# Nanobody mutations against EthD

The target is the ethyl tert-butyl ether degradation protein EthD from Actinomycetes.

Target sequence: MTNTLLALYNQPKDPAAFDRHYEETHSELGLAFPGLQSFSGTHPDLGADGSPAPYYFVAILTFDDEDALSAALASPAGEAAVADLANFAGAGVTLLHGPTTVYK

Starting nanobody, numbered sequentially along the chain: DVQLVESGGGLVQAGGSLRLSCAASGFTFSDHNMYWGRQAPGKGREWVSGISPASDDTAYASSVKGRFTISRDNAKNTLYLQMNNLKPEDTALYYCVKVDVNLSSGIIDTDNLAYWGQGTQVTVSS

In silico complex, binder last:
Amino acid sequence: MTNTLLALYNQPKDPAAFDRHYEETHSELGLAFPGLQSFSGTHPDLGADGSPAPYYFVAILTFDDEDALSAALASPAGEAAVADLANFAGAGVTLLHGPTTVYK
Amino acid sequence: DVQLVESGGGLVQAGGSLRLSCAASGFTFSDHNMYWGRQAPGKGREWVSGISPASDDTAYASSVKGRFTISRDNAKNTLYLQMNNLKPEDTALYYCVKVDVNLSSGIIDTDNLAYWGQGTQVTVSS
């Protein structure tokens, strides 16, 4: 069953620096995950009341199954990607993962 | 205490080769992925290469792939980097790196995700 890794980034002190590092460096590390099936991300819109969204950026990575996701996280590429979080995600980041049910 | 001591740096002509070594102590070396990183003058730190405990999974930055080879000797607690066809752009302080990531809570503490040695200088002249 497809397994998804979500990275939920808190609002950074310097959004331009965050975006620059992500685009120039971190995304390449993410693309190097063994067994990666898809990799996308989104900057959530402001809340309906104009307030900031709970998260600044959400990355979405998929793998064929739980074993593939676990192996990717333990791999040299996976650990390097998580360690790189210190370079741009100092405001905080939450990593979630689990099985994915497809409804369409 | 984790200690990572790099050696083997030096001055070399472009096209030349060097072999870096890293002596590791303070942890069970054979249980961990190990990495080389570098920092060129005026630039941030850059990941160069990584290797799994059994050496069956290796990764390289695109700028060094095909020229550099990471290896390890678990019996000697030693990490190596063979650098061939060196270019002036490879001039940097090279670091041995151990990553220490705790994913148990889901919330990532970005402090202390990695241990970096003191580094060994590689200078490539044109």

All structures and outcomes here are computed predictions, untested by experiment.

## N33R

What happens when arginine replaces the nanobody's N33 in CDR1?

Result: The variant scores below the starting design. N33 rests against target P76 and E79 and hydrogen-bonds to E79 and the A74 backbone. Arginine could in principle pair with E79, but it cannot be placed reliably, so its contacts are unknown.

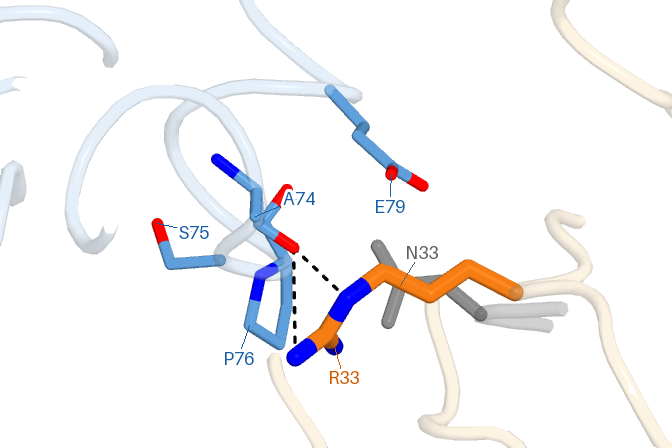
N33R near target A74, S75, P76 and E79, with the old side chain gray, the new one orange and target residues blue. The close-ups each come from a single predicted structure, whose polar contacts are dashed; the text goes by what most predictions agree on, which may be fewer bonds.

## D57W

How does tryptophan fare in place of D57 in CDR2?

Result: It scores about level with the running best and is not kept. D57 lies against target P76. The tryptophan's position is uncertain, so the contacts offer no explanation.

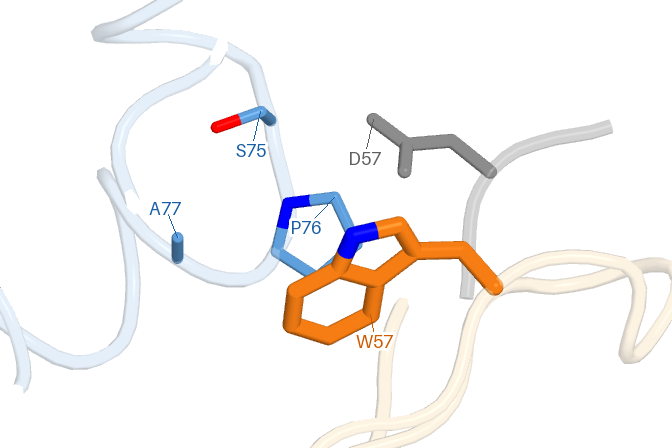
D57W near target S75, P76 and A77.

## I107F

What does an aromatic ring do at CDR3 position 107?

Result: The outcome hardly changes, and I107 stays. Isoleucine only grazes target V93 and T94, whereas phenylalanine packs against G92 and V93. Binder L103 also reaches target V82, yet the added contact brings no predicted advantage.

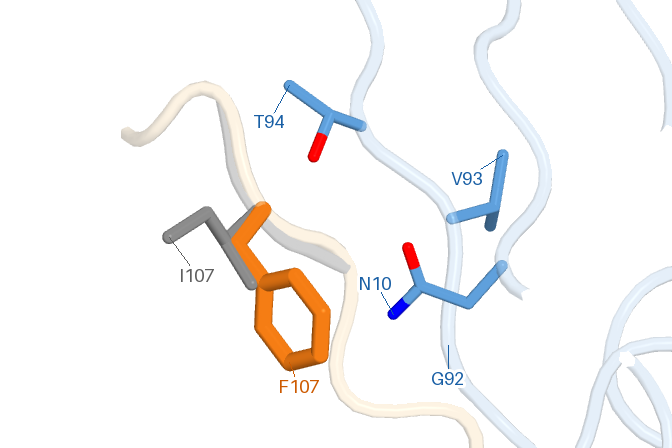
I107F near target N10, G92, V93 and T94.

## I107G

What if the same side chain is removed?

Result: Glycine scores below the running best and yields no dependable placement. Since I107 scarcely meets the target, a side chain here, whether isoleucine or phenylalanine, may serve mainly to limit loop flexibility.

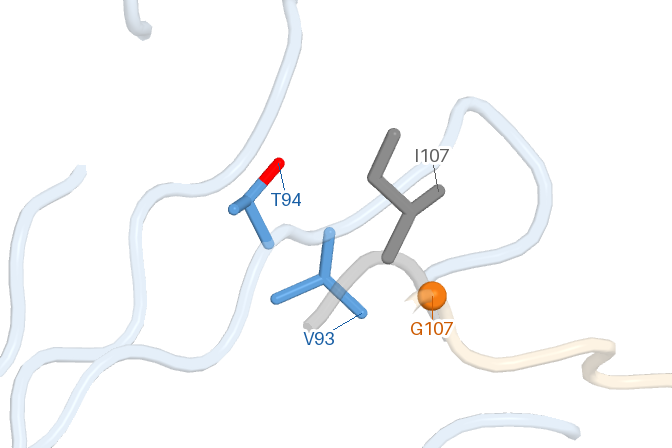
I107G near target V93 and T94.

## G50S

Does a small polar side chain at CDR2 position 50 matter?

Result: This variant roughly ties with the running best and is set aside. Serine presses on target P76, which glycine only brushes, and binder L103 meets target V82. Binder S52 loses its P76 contact, so the changes may cancel.

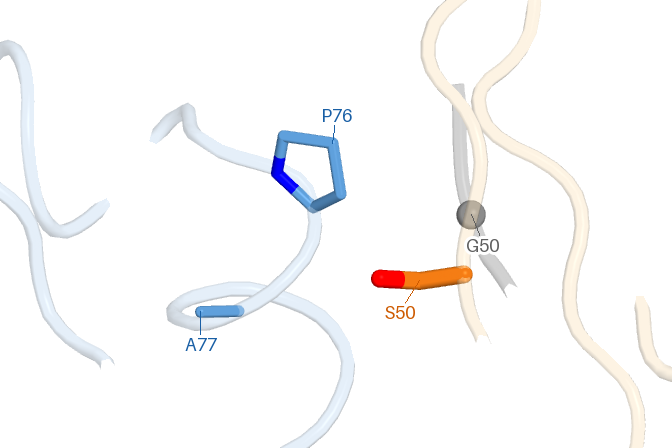
G50S near target P76 and A77.

## N33K

How does lysine compare with asparagine at CDR1 position 33?

Result: It scores below the running best. As with arginine, no reliable arrangement emerges to replace asparagine's hydrogen bonds to target A74 and E79. A long, positive side chain may fit poorly despite the nearby acid.

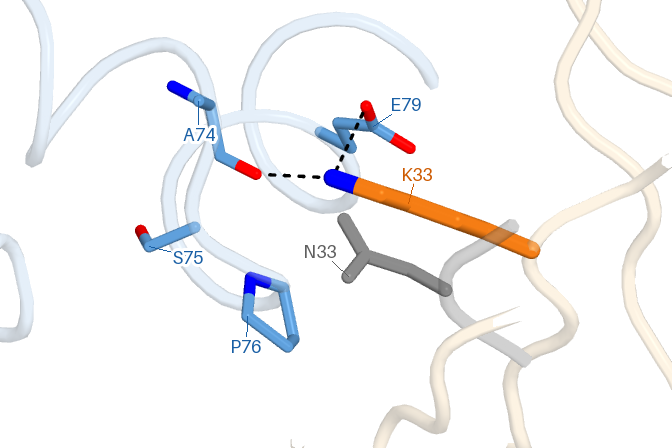
N33K near target A74, S75, P76 and E79.

## Y35F

What follows from removing the hydroxyl of Y35 in CDR1?

Result: Y35F scores far above the starting design and becomes the running best. Tyrosine's hydrogen bonds to target E79 and the P76 backbone disappear, but the ring still packs against P76 and A80, and now E79 too. Binder R45 gains a backbone hydrogen bond to target N87. A nonpolar ring may settle more easily on this helix in this design, though the contacts do not fully explain so large a gain.

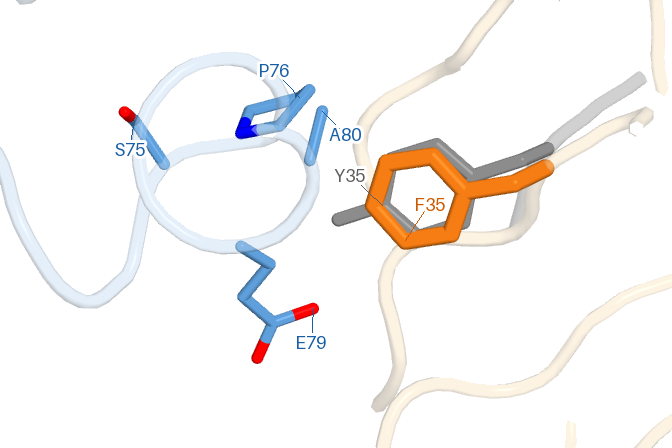
Y35F near target S75, P76, E79 and A80.

## T110W

With F35 carried forward, what does tryptophan do at CDR3 position 110?

Result: The variant falls far below the running best. Threonine sits against target L85 and A86, while tryptophan touches L85 and V93. Backbone hydrogen bonds vanish between binder G106 and target L95, binder I108 and target V93, and binder R45 and target N87. The bulky ring probably pries CDR3 off the target strand.

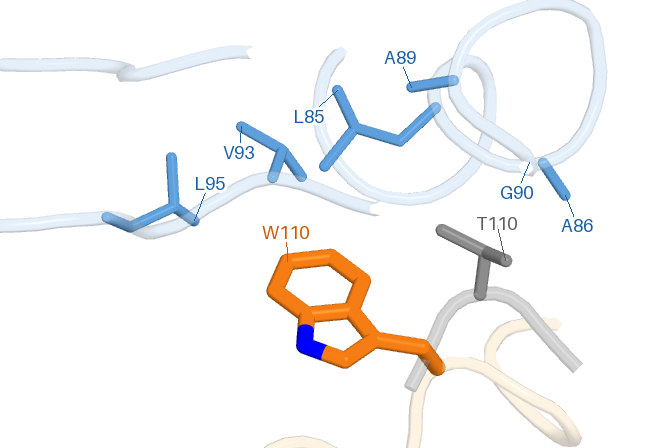
T110W near target L85, A86, A89, G90, V93 and L95.

## N33R

How does arginine at position 33 fare alongside F35?

Result: It scores far below the running best. Here N33 hydrogen-bonds to the backbone of target S75 as well as to A74 and E79, while arginine again has no trustworthy placement. Losing that close polar fit is a plausible cause.

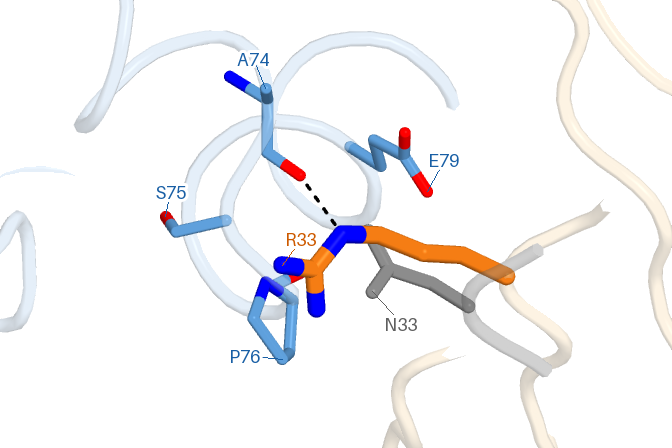
N33R near target A74, S75, P76 and E79.

## G106S

What changes when serine replaces G106 in CDR3?

Result: The two designs score about the same, so glycine stays. The hydrogen bond to target L95 joins the two backbones and survives the swap. Backbone hydrogen bonds from binder R45 to target N87 and binder S62 to target E28 drop out at no evident cost.

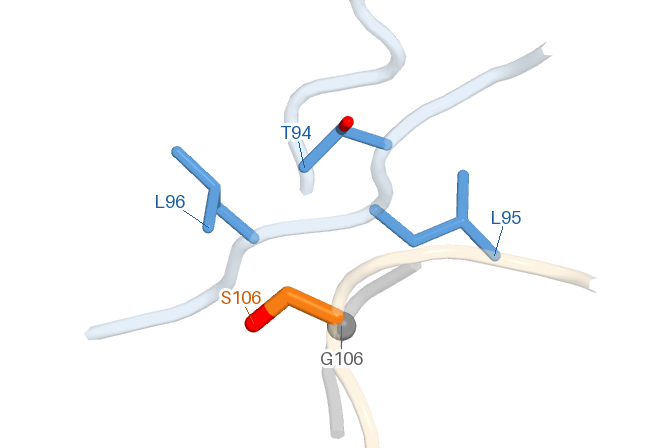
G106S near target T94, L95 and L96.

## I51V

Does shortening I51 in CDR2 make a difference?

Result: Valine is on a par with the running best and is not adopted. Both side chains merely skim target P76, which may explain the tie. Binder S62 again loses its backbone hydrogen bond to target E28.

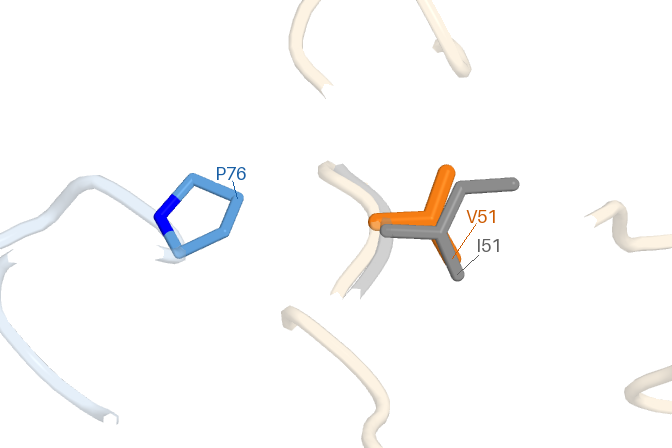
I51V near target P76.

## A59F

What happens when A59 in CDR2 grows into phenylalanine?

Result: The variant scores above the running best and takes its place. Alanine has no lasting target contact, whereas the ring reaches target L29, P76, A77 and A80. Covering this nonpolar patch between helices likely supplies the gain.

Binder framework residue W47 also picks up packing against target A83 and D84 and a hydrogen bond to D84. In exchange, binder F35, R45 and L113 lose contacts with target E79, N87 and A86, respectively.

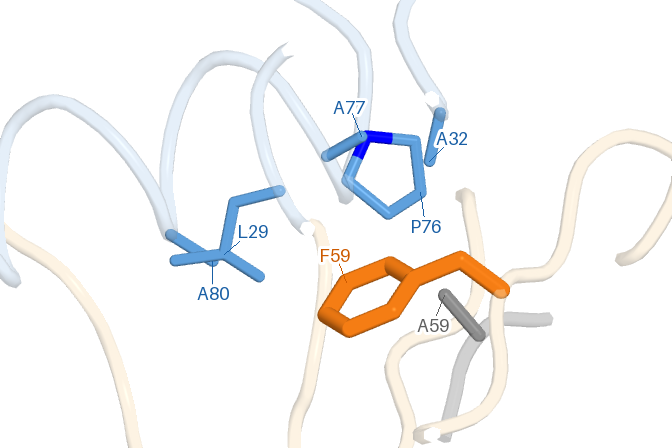
A59F near target L29, A32, P76, A77 and A80.

## N33D

With F35 and F59 in place, how does aspartate do at position 33?

Result: It scores below the running best. Aspartate matches asparagine in size and still touches target P76 and E79, but the hydrogen bonds to A74, S75 and E79 are gone. Its side chain lacks a donor and puts negative charge beside E79, and both probably hurt.

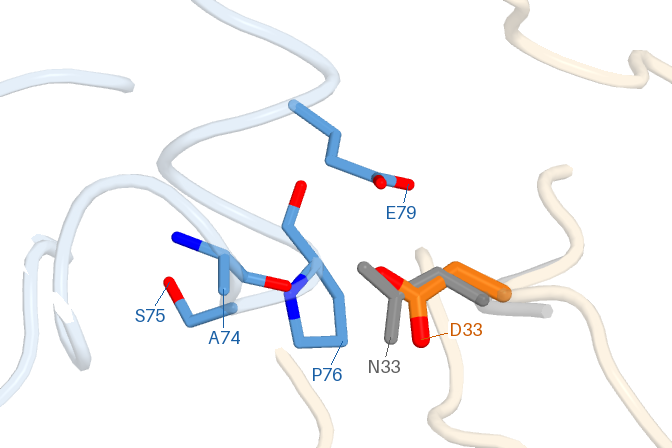
N33D near target A74, S75, P76 and E79.

## G106P

What is the effect of proline at CDR3 position 106?

Result: Proline scores above the running best and is carried forward. The backbone hydrogen bond with target L95 persists and no new contact appears. Proline may hold the loop in a shape suited to strand pairing, which the more flexible glycine and serine would do less well.

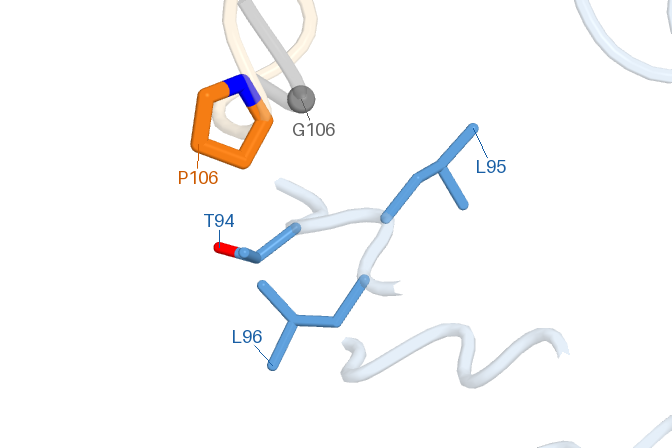
G106P near target T94, L95 and L96.

## N102D

Does a negative charge at CDR3 position 102 matter?

Result: The variant is about even with the running best, and N102 remains. Neither residue keeps in contact with the target, which probably explains the tolerance.

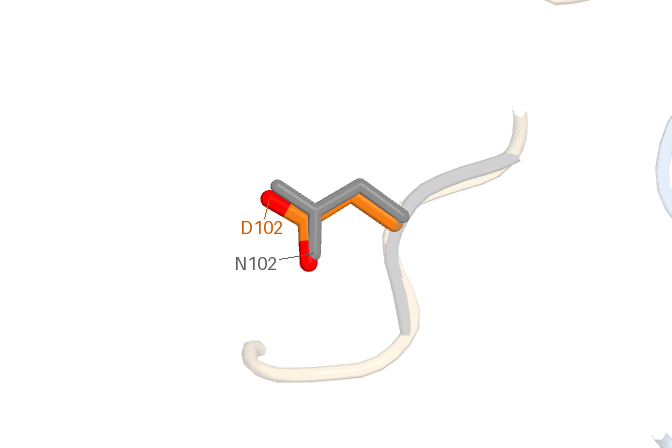
N102D, with no target residue close enough to draw.

## S52D

How does aspartate compare with S52 in CDR2?

Result: It scores neither clearly above nor below the running best, so serine stays. Both small polar residues lie against target P76, and the charge adds no new interaction.

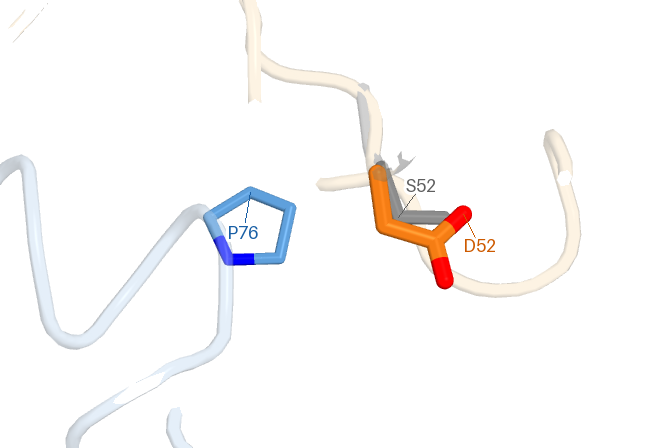
S52D near target P76.

## S52I

What about isoleucine at the same position?

Result: This mutation lands far below the running best. Isoleucine still touches target P76, but binder N33 and D57 no longer do, and N33 loses its hydrogen bond to the target S75 backbone. Binder F35 regains contact with target E79. Unlike serine or aspartate, the bulky nonpolar side chain seems to crowd its neighbors off P76.

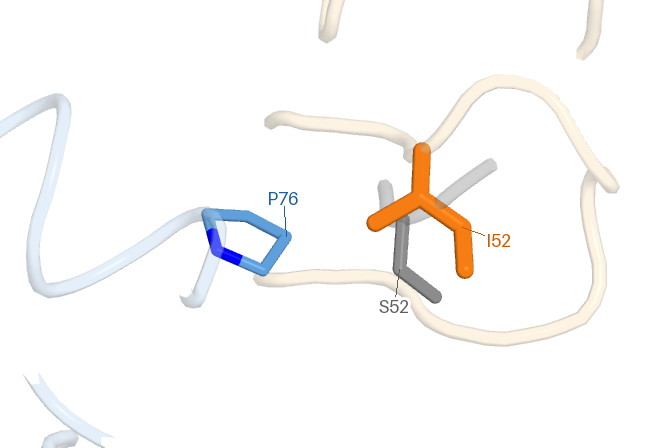
S52I near target P76.

## F35Y

What happens if position 35 regains its hydroxyl, with F59 and P106 present?

Result: Tyrosine scores about level with the running best, and F35 is retained. The ring stays against target P76 and A80, and the hydrogen bonds to E79 and the P76 backbone return. Binder V101 also touches E79. Phenylalanine's earlier advantage therefore appears to depend on the rest of the design.

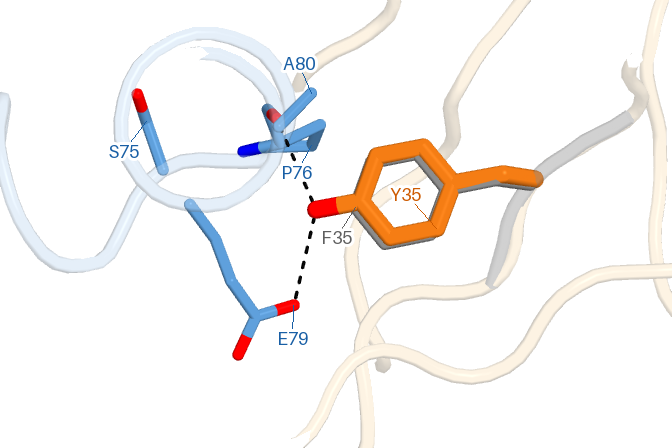
F35Y near target S75, P76, E79 and A80.

## Y35F + A59F + G106P

The best design overall carries these three mutations and scores far above the start, with a confidently predicted interface.

Final sequence: DVQLVESGGGLVQAGGSLRLSCAASGFTFSDHNMFWGRQAPGKGREWVSGISPASDDTFYASSVKGRFTISRDNAKNTLYLQMNNLKPEDTALYYCVKVDVNLSSPIIDTDNLAYWGQGTQVTVSS

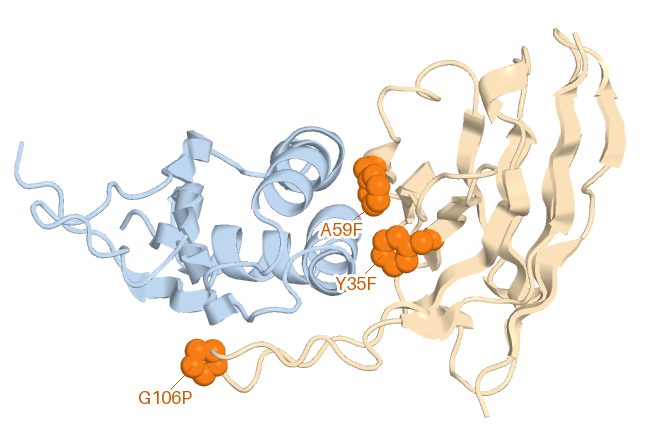
The final complex, with the target pale blue, the binder pale orange and the side chains of Y35F + A59F + G106P as orange spheres.

## What this target wants from a binder

Around target P76, E79 and A80, the predictions favor aromatic rings beside compact polar residues. Binder F59 covers the nonpolar patch extending to target L29, and binder W47 reaches target A83 and D84. Position 35 suits phenylalanine, although tyrosine does about as well in the final design. Position 33 favors asparagine, a short, neutral hydrogen-bond donor, and position 52 a small polar residue.

Along the target strand, the predictions favor backbone pairing of binder P106 and I108 with target L95 and V93, with proline possibly steadying the loop. Binder V99, V101, L103, T110 and L113 add mostly nonpolar packing against the neighboring helical surface.

The changes to avoid, by these predictions, are arginine, lysine or aspartate at binder position 33, isoleucine at 52, glycine at 107 and tryptophan at 110. Added bulk is favored where it covers a nonpolar patch, as at 59, while leaving the N33 hydrogen bonds and the CDR3 strand pairing intact.